The target is an acylphosphatase from Hydra vulgaris, a small enzyme of a family that hydrolyses acyl phosphates.

Target sequence: MASPGYNVTVFFEVFGKVQNVFFRKYTQKNARILGLTGWVMNTKENTVVGVIQGNEESVNKMKQWLTNEGSPKSKIEKCLFREEIASSFNTFDIRK

The site lies along an exposed strand of the target, from I76 to E83, beside a helix bearing K63, T67 and N68. We start with a 75-residue minibinder.

Starting binder sequence: MSLAIEGNWVVFRFRTAAGRGYQVNVNKNIIRGLESGIRMTEWFLKNLRLSRRVRRFLRRVIRLLKRLLRELKAQ

Nothing here is measured in a lab: structures and outcomes alike come from computer prediction.

The binder's third strand pairs with the target's strand, with backbone hydrogen bonds from binder G21, Q23, N25 and N27 to target E83, F81, C79 and E77, respectively. On the binder's second strand, W9 reaches the target helix and R15 forms a salt bridge with target E83. Each trial mutates the best binder so far, called the template, and is compared with it.

## Trial 1

Is the variant with A4Y, G21A and N25A predicted to bind more or less avidly than the template? Less avidly.

Binder A4, on the first strand, has no steady target contact, while G21 and N25 belong to the pairing strand. Alanine adds a methyl group at 21 and removes the amide at 25 that hydrogen-bonds to target T67. The variant has no reliable pose, so we cannot tell which change matters.

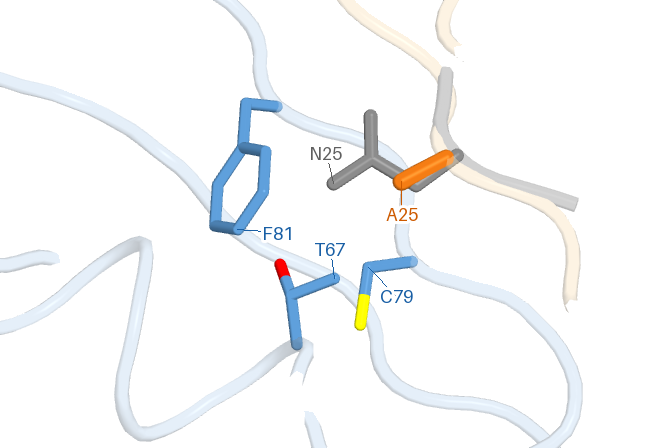
N25A near target T67, C79 and F81; in the close-ups, old side chains are gray, new ones orange and target residues blue. These views use one predicted model apiece and draw its polar contacts as dashes; the description keeps to bonds found in a majority of the models.

## Trial 2

How does W9F affect the computed favourability of binding? It is essentially unaffected.

Binder W9 rests against target T67, I76 and E77 and hydrogen-bonds to N68. Phenylalanine, smaller and lacking the ring NH, keeps only T67 and I76, while binder I30 now meets target E77. The bond to N68 appears dispensable. The template keeps W9.

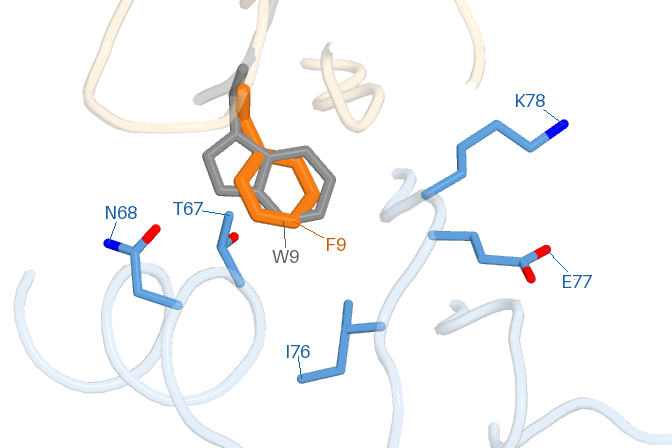
W9F with target T67, N68, I76 and E77.

## Trial 3

Would you expect Q23L to be beneficial, detrimental or neutral? The prediction is detrimental.

Binder Q23, in the middle of the pairing strand, lies against target F81 and hydrogen-bonds to K63. Leucine is shorter, branches earlier and has no polar tip. Its shape may suit this spot poorly, but no pose is dependable enough to show the cause.

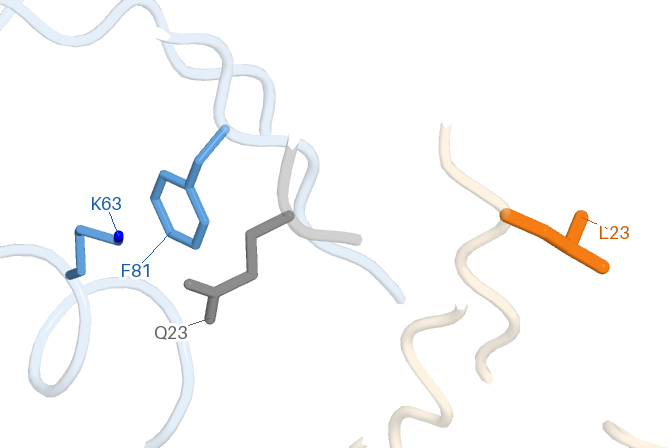
Q23L laid onto the earlier design's pose, beside target K63 and F81.

## Trial 4

Do R20K, N25Y and N27D make a better or a worse predicted binder? A worse one.

All three sit on the binder's pairing strand. Lysine preserves the positive charge next to target R82, tyrosine brings a large ring to the spot by T67, and aspartate puts a negative charge opposite E77. Crowding or repulsion could contribute, though the docking is too uncertain to tell.

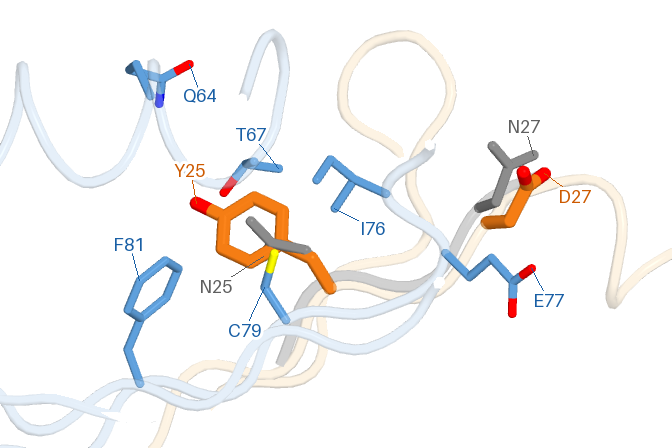
N25Y and N27D with target T67, I76, E77, C79 and F81.

## Trial 5

With G7K, W9F and M40Q, should the binder hold the target more or less avidly? More avidly, by prediction.

Neither binder position 7, in a loop, nor 40, in the first helix, steadily touches the target before or after. F9 keeps only target T67 from the tryptophan's contacts, and binder I30 comes against target E77. These contacts do not explain the gain. Since W9F alone is neutral, the other mutations probably contribute, separately or in combination. All three enter the template.

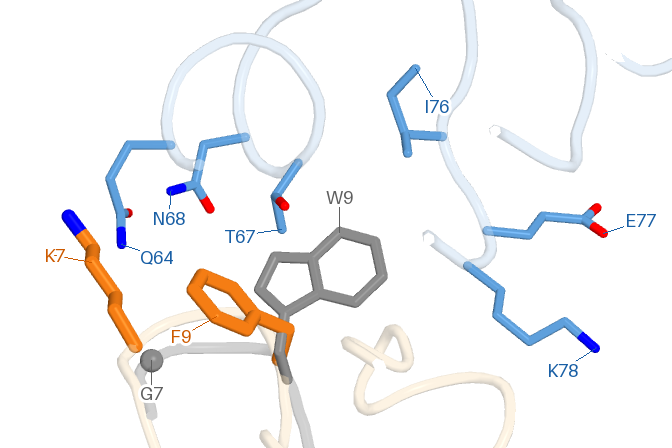
W9F and G7K, with target T67, N68, I76 and E77.

## Trial 6

What do A18S, N25S and W43R do to the predicted favourability of binding? It goes down.

Binder A18, in a loop, and W43, in the first helix, have no lasting target contact. Serine at 25 has less reach toward target T67 than asparagine, and arginine at 43 replaces a large ring that might support the binder's own fold. With no trustworthy pose, the cause stays open.

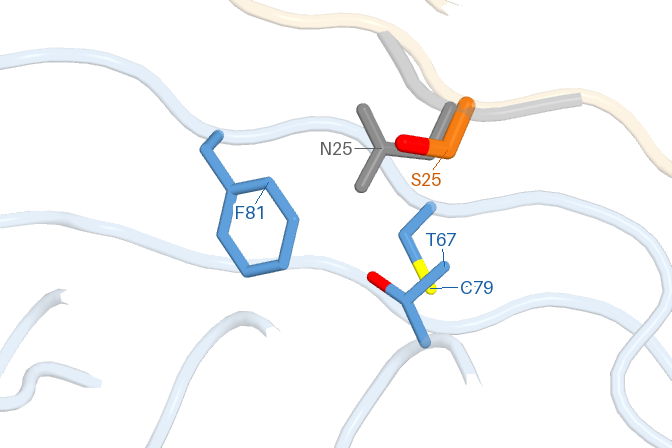
N25S beside target T67, C79 and F81.

## Trial 7

Which word fits the modelled effect of I30S: beneficial, detrimental or neutral? Beneficial, by a large margin.

Binder I30, in the loop after the pairing strand, presses a hydrophobic side chain against charged target E77. The small, polar serine only grazes it. Meanwhile binder V26 gives up its packing on target K78, and S36, in the first helix, settles against that lysine, hydrogen-bonding through both backbone and side chain.

A plausible reading is that removing bulk lets the helix approach the target, so the benefit appears away from the mutated residue. I30S is carried forward. In this template, binder Q40 also hydrogen-bonds to target K78, and F44 rests on target L80.

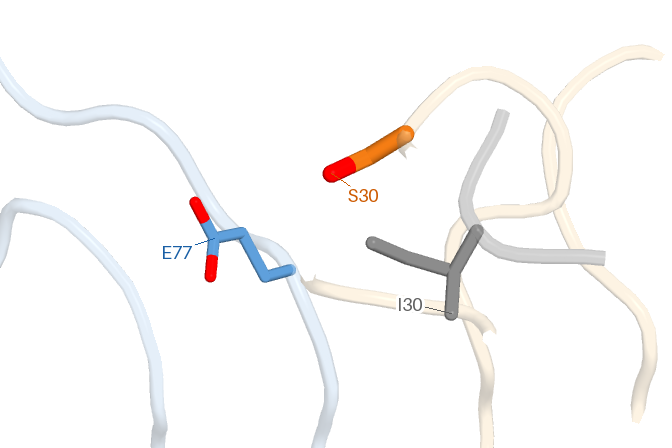
I30S next to target E77.

## Trial 8

Do G19P, G21Y and S30D turn the template into a better or a worse binder? A worse binder is predicted.

Proline at binder 19 skims target E83, as glycine does, but restricts the backbone. Y21 keeps the strand pairing and leans on E83, yet loses an additional hydrogen bond from the backbone to that residue. D30 places a negative charge near target E77. Repulsion there is a reasonable suspect, though it is not tested alone.

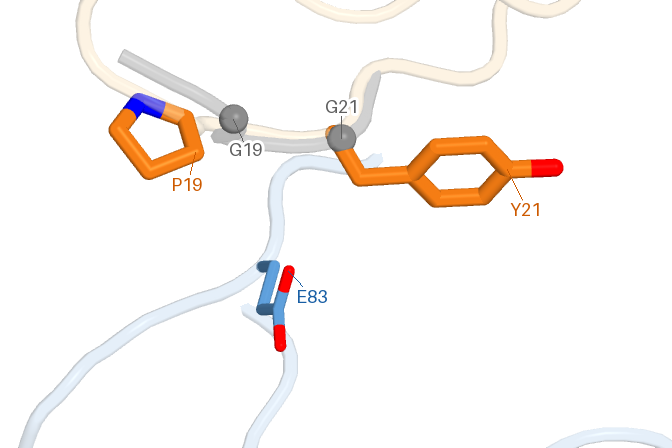
G21Y and G19P near target E83.

## Trial 9

Is the F9A variant expected to bind more or less avidly than the template? About equally avidly.

In this template, binder F9 covers target T67 and I76. Alanine scarcely reaches T67, and binder G21 loses its extra bond to target E83. Removing a whole ring at so little cost suggests that this packing contributes little. The template retains F9.

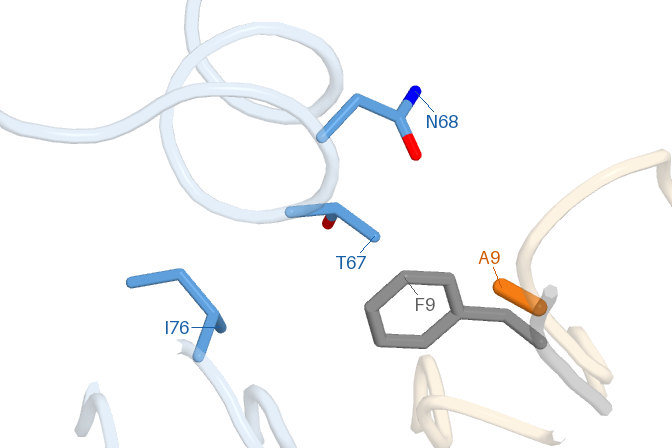
F9A with target T67, N68 and I76.

## Trial 10

How does computed binding favourability respond to F9Y, N25R and N27D? It goes down sharply.

Binder Y9 hydrogen-bonds to the backbone of target T67 and trades I76 for N68. R25 keeps the asparagine's contacts and adds target F81, and V26 returns to target K78. However, D27 loses the hydrogen bond that N27 makes to the backbone of target I76, and G21 loses its extra bond to E83.

Aspartate lacks asparagine's donor group and sits against acidic E77, which may explain part of the drop. N27D also appears in trial 4, but neither trial isolates it.

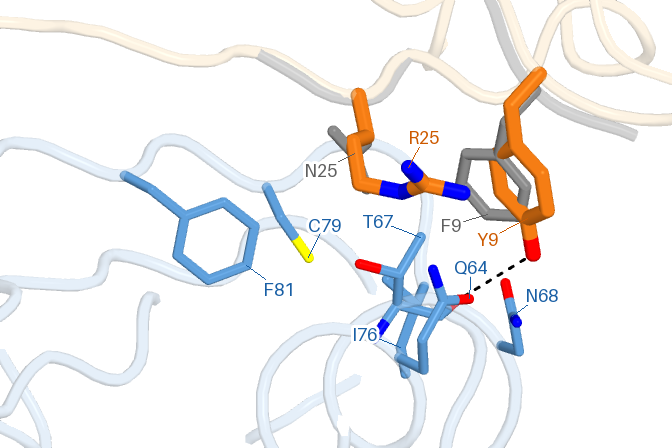
N25R and F9Y among target T67, N68, I76, C79 and F81.

## Trial 11

Would you call R20D, G21R and V24Y beneficial, detrimental or neutral together? Strongly detrimental, in the prediction.

Binder D20 removes the like-charge pairing with target R82 but makes no steady contact in its place. R21 gains a salt bridge to target E83, while binder R15 loses its own. Y24 hydrogen-bonds to target K78 and extends the valine's packing to C79 and L80, while binder Q40 loses its bond to K78 and F44 leaves L80. The larger side chains seem to displace existing partners.

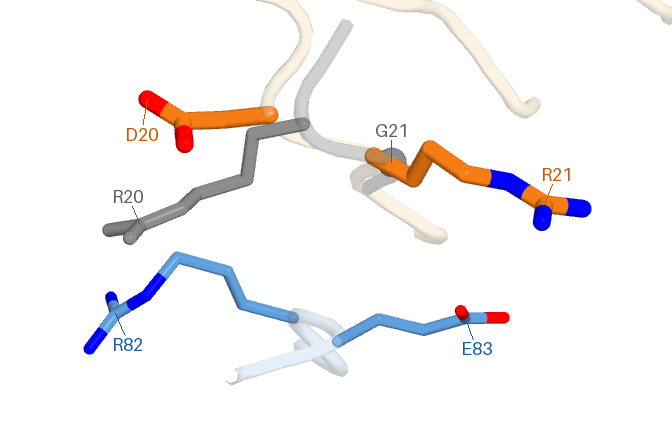
G21R and R20D opposite target R82 and E83.

## Trial 12

Is the predicted binder better or worse with Q23M, N25A and R32K? Neither; it stays comparable.

Binder M23 still lies on target F81 but has no hydrogen bond to K63. A25 loses target T67, and K32, in the first helix, touches target E77 more lightly than arginine does. The backbone pairing at 23 and 25 survives.

Neither lost hydrogen bond looks essential here. Flexible, unbranched methionine may mimic glutamine better than leucine does in trial 3, although the templates differ. These mutations are not kept.

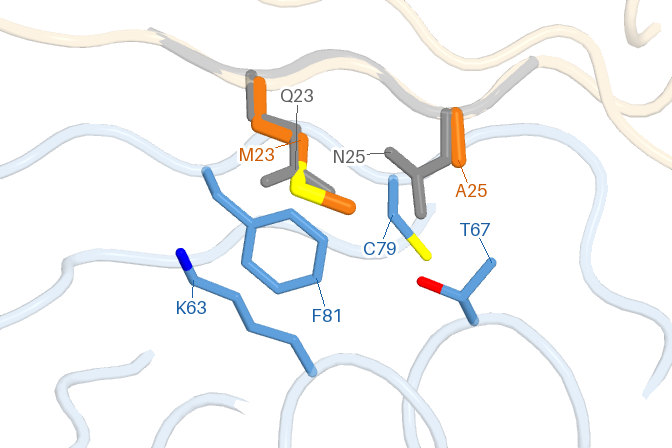
N25A and Q23M with target K63, T67, C79 and F81.

## Trial 13

Does N25D make modelled binding more or less avid? It remains about equally avid.

Aspartate is nearly the same shape as asparagine. Binder D25 still touches and hydrogen-bonds to target T67, whose hydroxyl can serve as donor, and still pairs with C79. The charge seems tolerated beside these neutral partners. The template keeps N25.

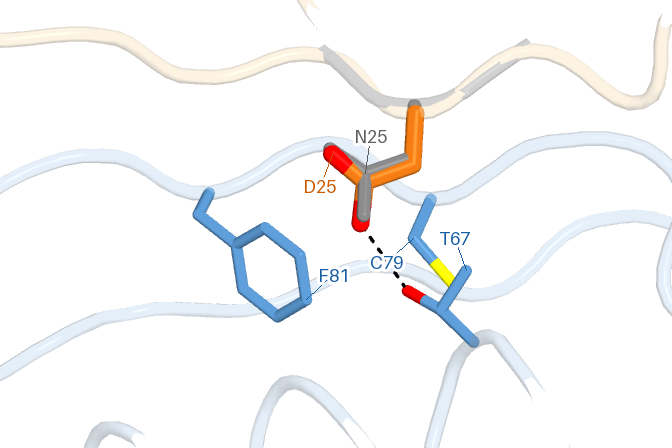
N25D beside target T67, C79 and F81.

## Trial 14

What happens to the expected favourability of binding with A17K, Q40D and E42R? It hardly changes.

Binder positions 17, in a loop, and 42, in the first helix, stay without steady target contacts. D40 turns the glutamine's hydrogen bond with target K78 into a salt bridge, but binder S36 loses its backbone bond to K78 and F44 leaves target L80. Gains and losses may cancel, and the template stands.

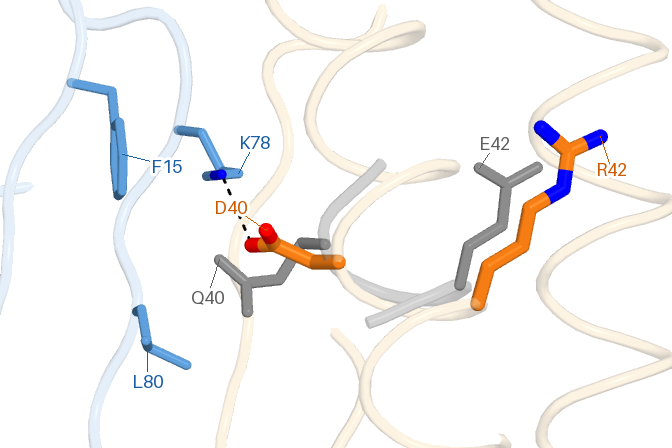
Q40D and E42R, with target F15, K78 and L80.

## Trial 15

Is S36H predicted to be beneficial, detrimental or neutral? Neutral.

Histidine at this binder helix position gives up the serine's hydrogen bonds to target K78, but stays against the lysine and reaches target F15. Ring packing may compensate for the polar contacts. S36 remains in the template.

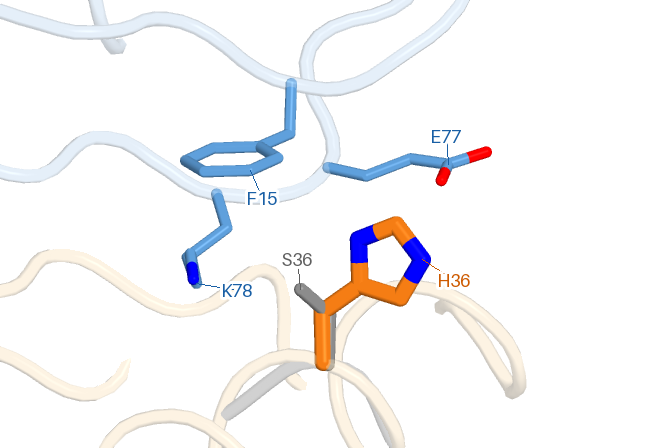
S36H near target F15, E77 and K78.

## Trial 16

Does S36Y yield a better or a worse binder in the prediction? Neither; the two are comparable.

Binder Y36 also loses those hydrogen bonds, and spreads over target F15, E77 and K78, while binder Q40 picks up target L80. There seems to be room for a ring here, but no net reward, so serine stays.

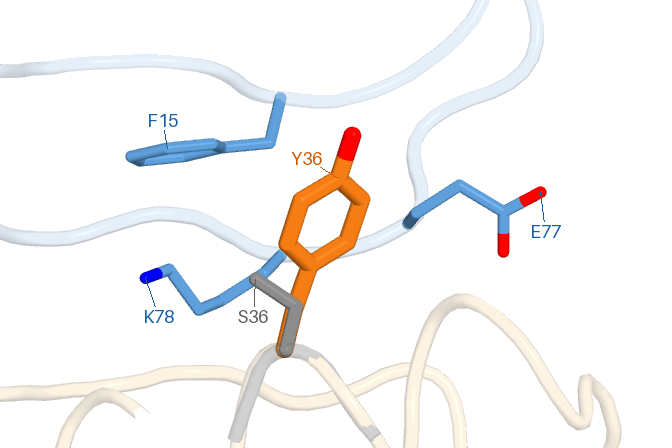
S36Y near target F15, E77 and K78.

## Trial 17

Would you expect more or less avid binding with V24F, N25H and S30Y? The computed answer is less avid.

Binder F24 extends from target K78 to C79 and L80, H25 adds F81 to the asparagine's contacts, and Y30 puts bulk back against E77. Binder R32 gains a salt bridge to target E77, but Q40 loses its hydrogen bond to K78, as in trial 11. Rings at 24 or 30 may hinder the helix's approach, though neither is isolated.

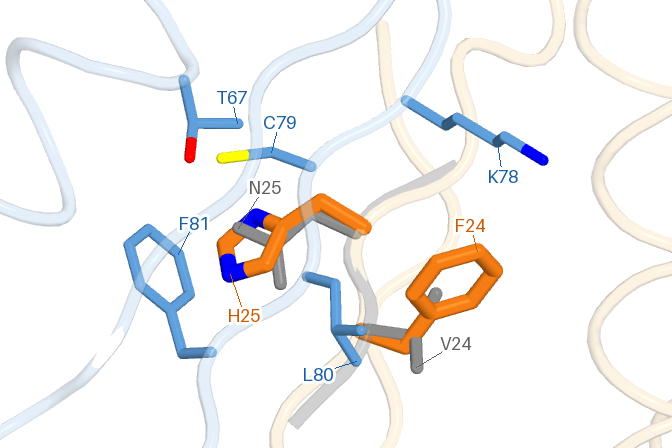
N25H and V24F along target T67, K78, C79, L80 and F81.

## Trial 18

How do R20Y, V24S and V26Q affect the predicted favourability of binding? It falls steeply.

These binder residues share a face of the pairing strand: R20 meets target R82, V24 meets K78, and V26 brushes E77 and K78. Valine favours strand structure, so replacing both valines with polar residues may weaken the strand or its packing. No convincing pose emerges to check this.

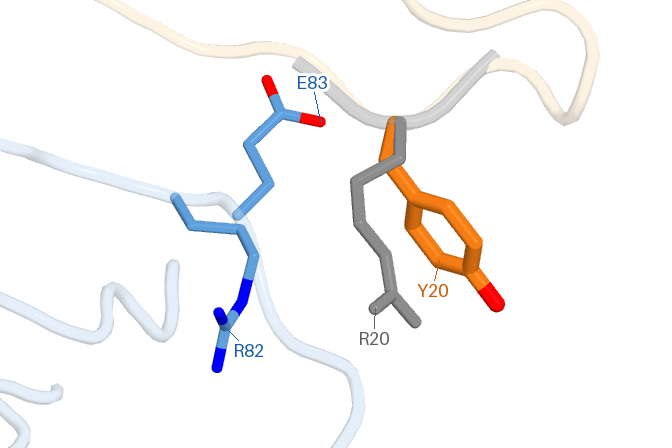
R20Y laid onto the earlier design's pose, near target R82 and E83.

## Trial 19

Should R20M count as beneficial, detrimental or neutral? Neutral, as modelled.

Methionine keeps binder position 20 against target R82 without the like charge, while binder G21 loses its extra bond to target E83. The apparent repulsion may cost little, or its relief may be offset. The template keeps R20.

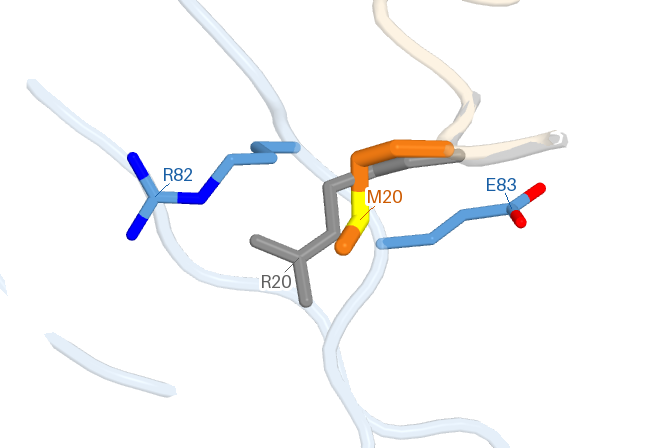
R20M beside target R82 and E83.

## What this target wants

The best design is that of trial 7, carrying G7K, W9F, I30S and M40Q. Its modelled interface is confident, and its predicted binding is far better than the starting design's.

Final binder sequence: MSLAIEKNFVVFRFRTAAGRGYQVNVNKNSIRGLESGIRQTEWFLKNLRLSRRVRRFLRRVIRLLKRLLRELKAQ

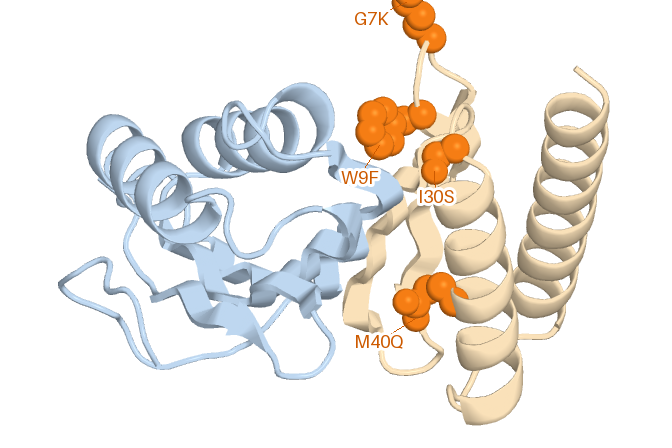
The final complex, with the target pale blue, the binder pale orange and side chains that differ from the start as orange spheres.

The predictions favour a binder strand that pairs with target E77 to E83 through positions 21, 23, 25 and 27. They support glycine at 21, an unbranched glutamine or methionine at 23 over target F81, a compact residue at 25 by target T67, and asparagine at 27 for its bond to target I76. Valine at 24 and 26 is the cautious choice. Much of this rests on combined mutations.

The clearest single preference is small, uncharged serine at binder 30, near target E77. With it, the binder's helix meets target K78 through S36 and Q40 and target L80 through F44, while R15 keeps its salt bridge to target E83. Binder positions 9, 20 and 36 tolerate quite different side chains.

The predictions argue against leucine at binder 23 and, less directly, against acidic residues at 27 or 30 and bulky ones at 21, 24, 25 or 30. Added contacts often bring no predicted gain, so check what each new side chain displaces as well as what it touches.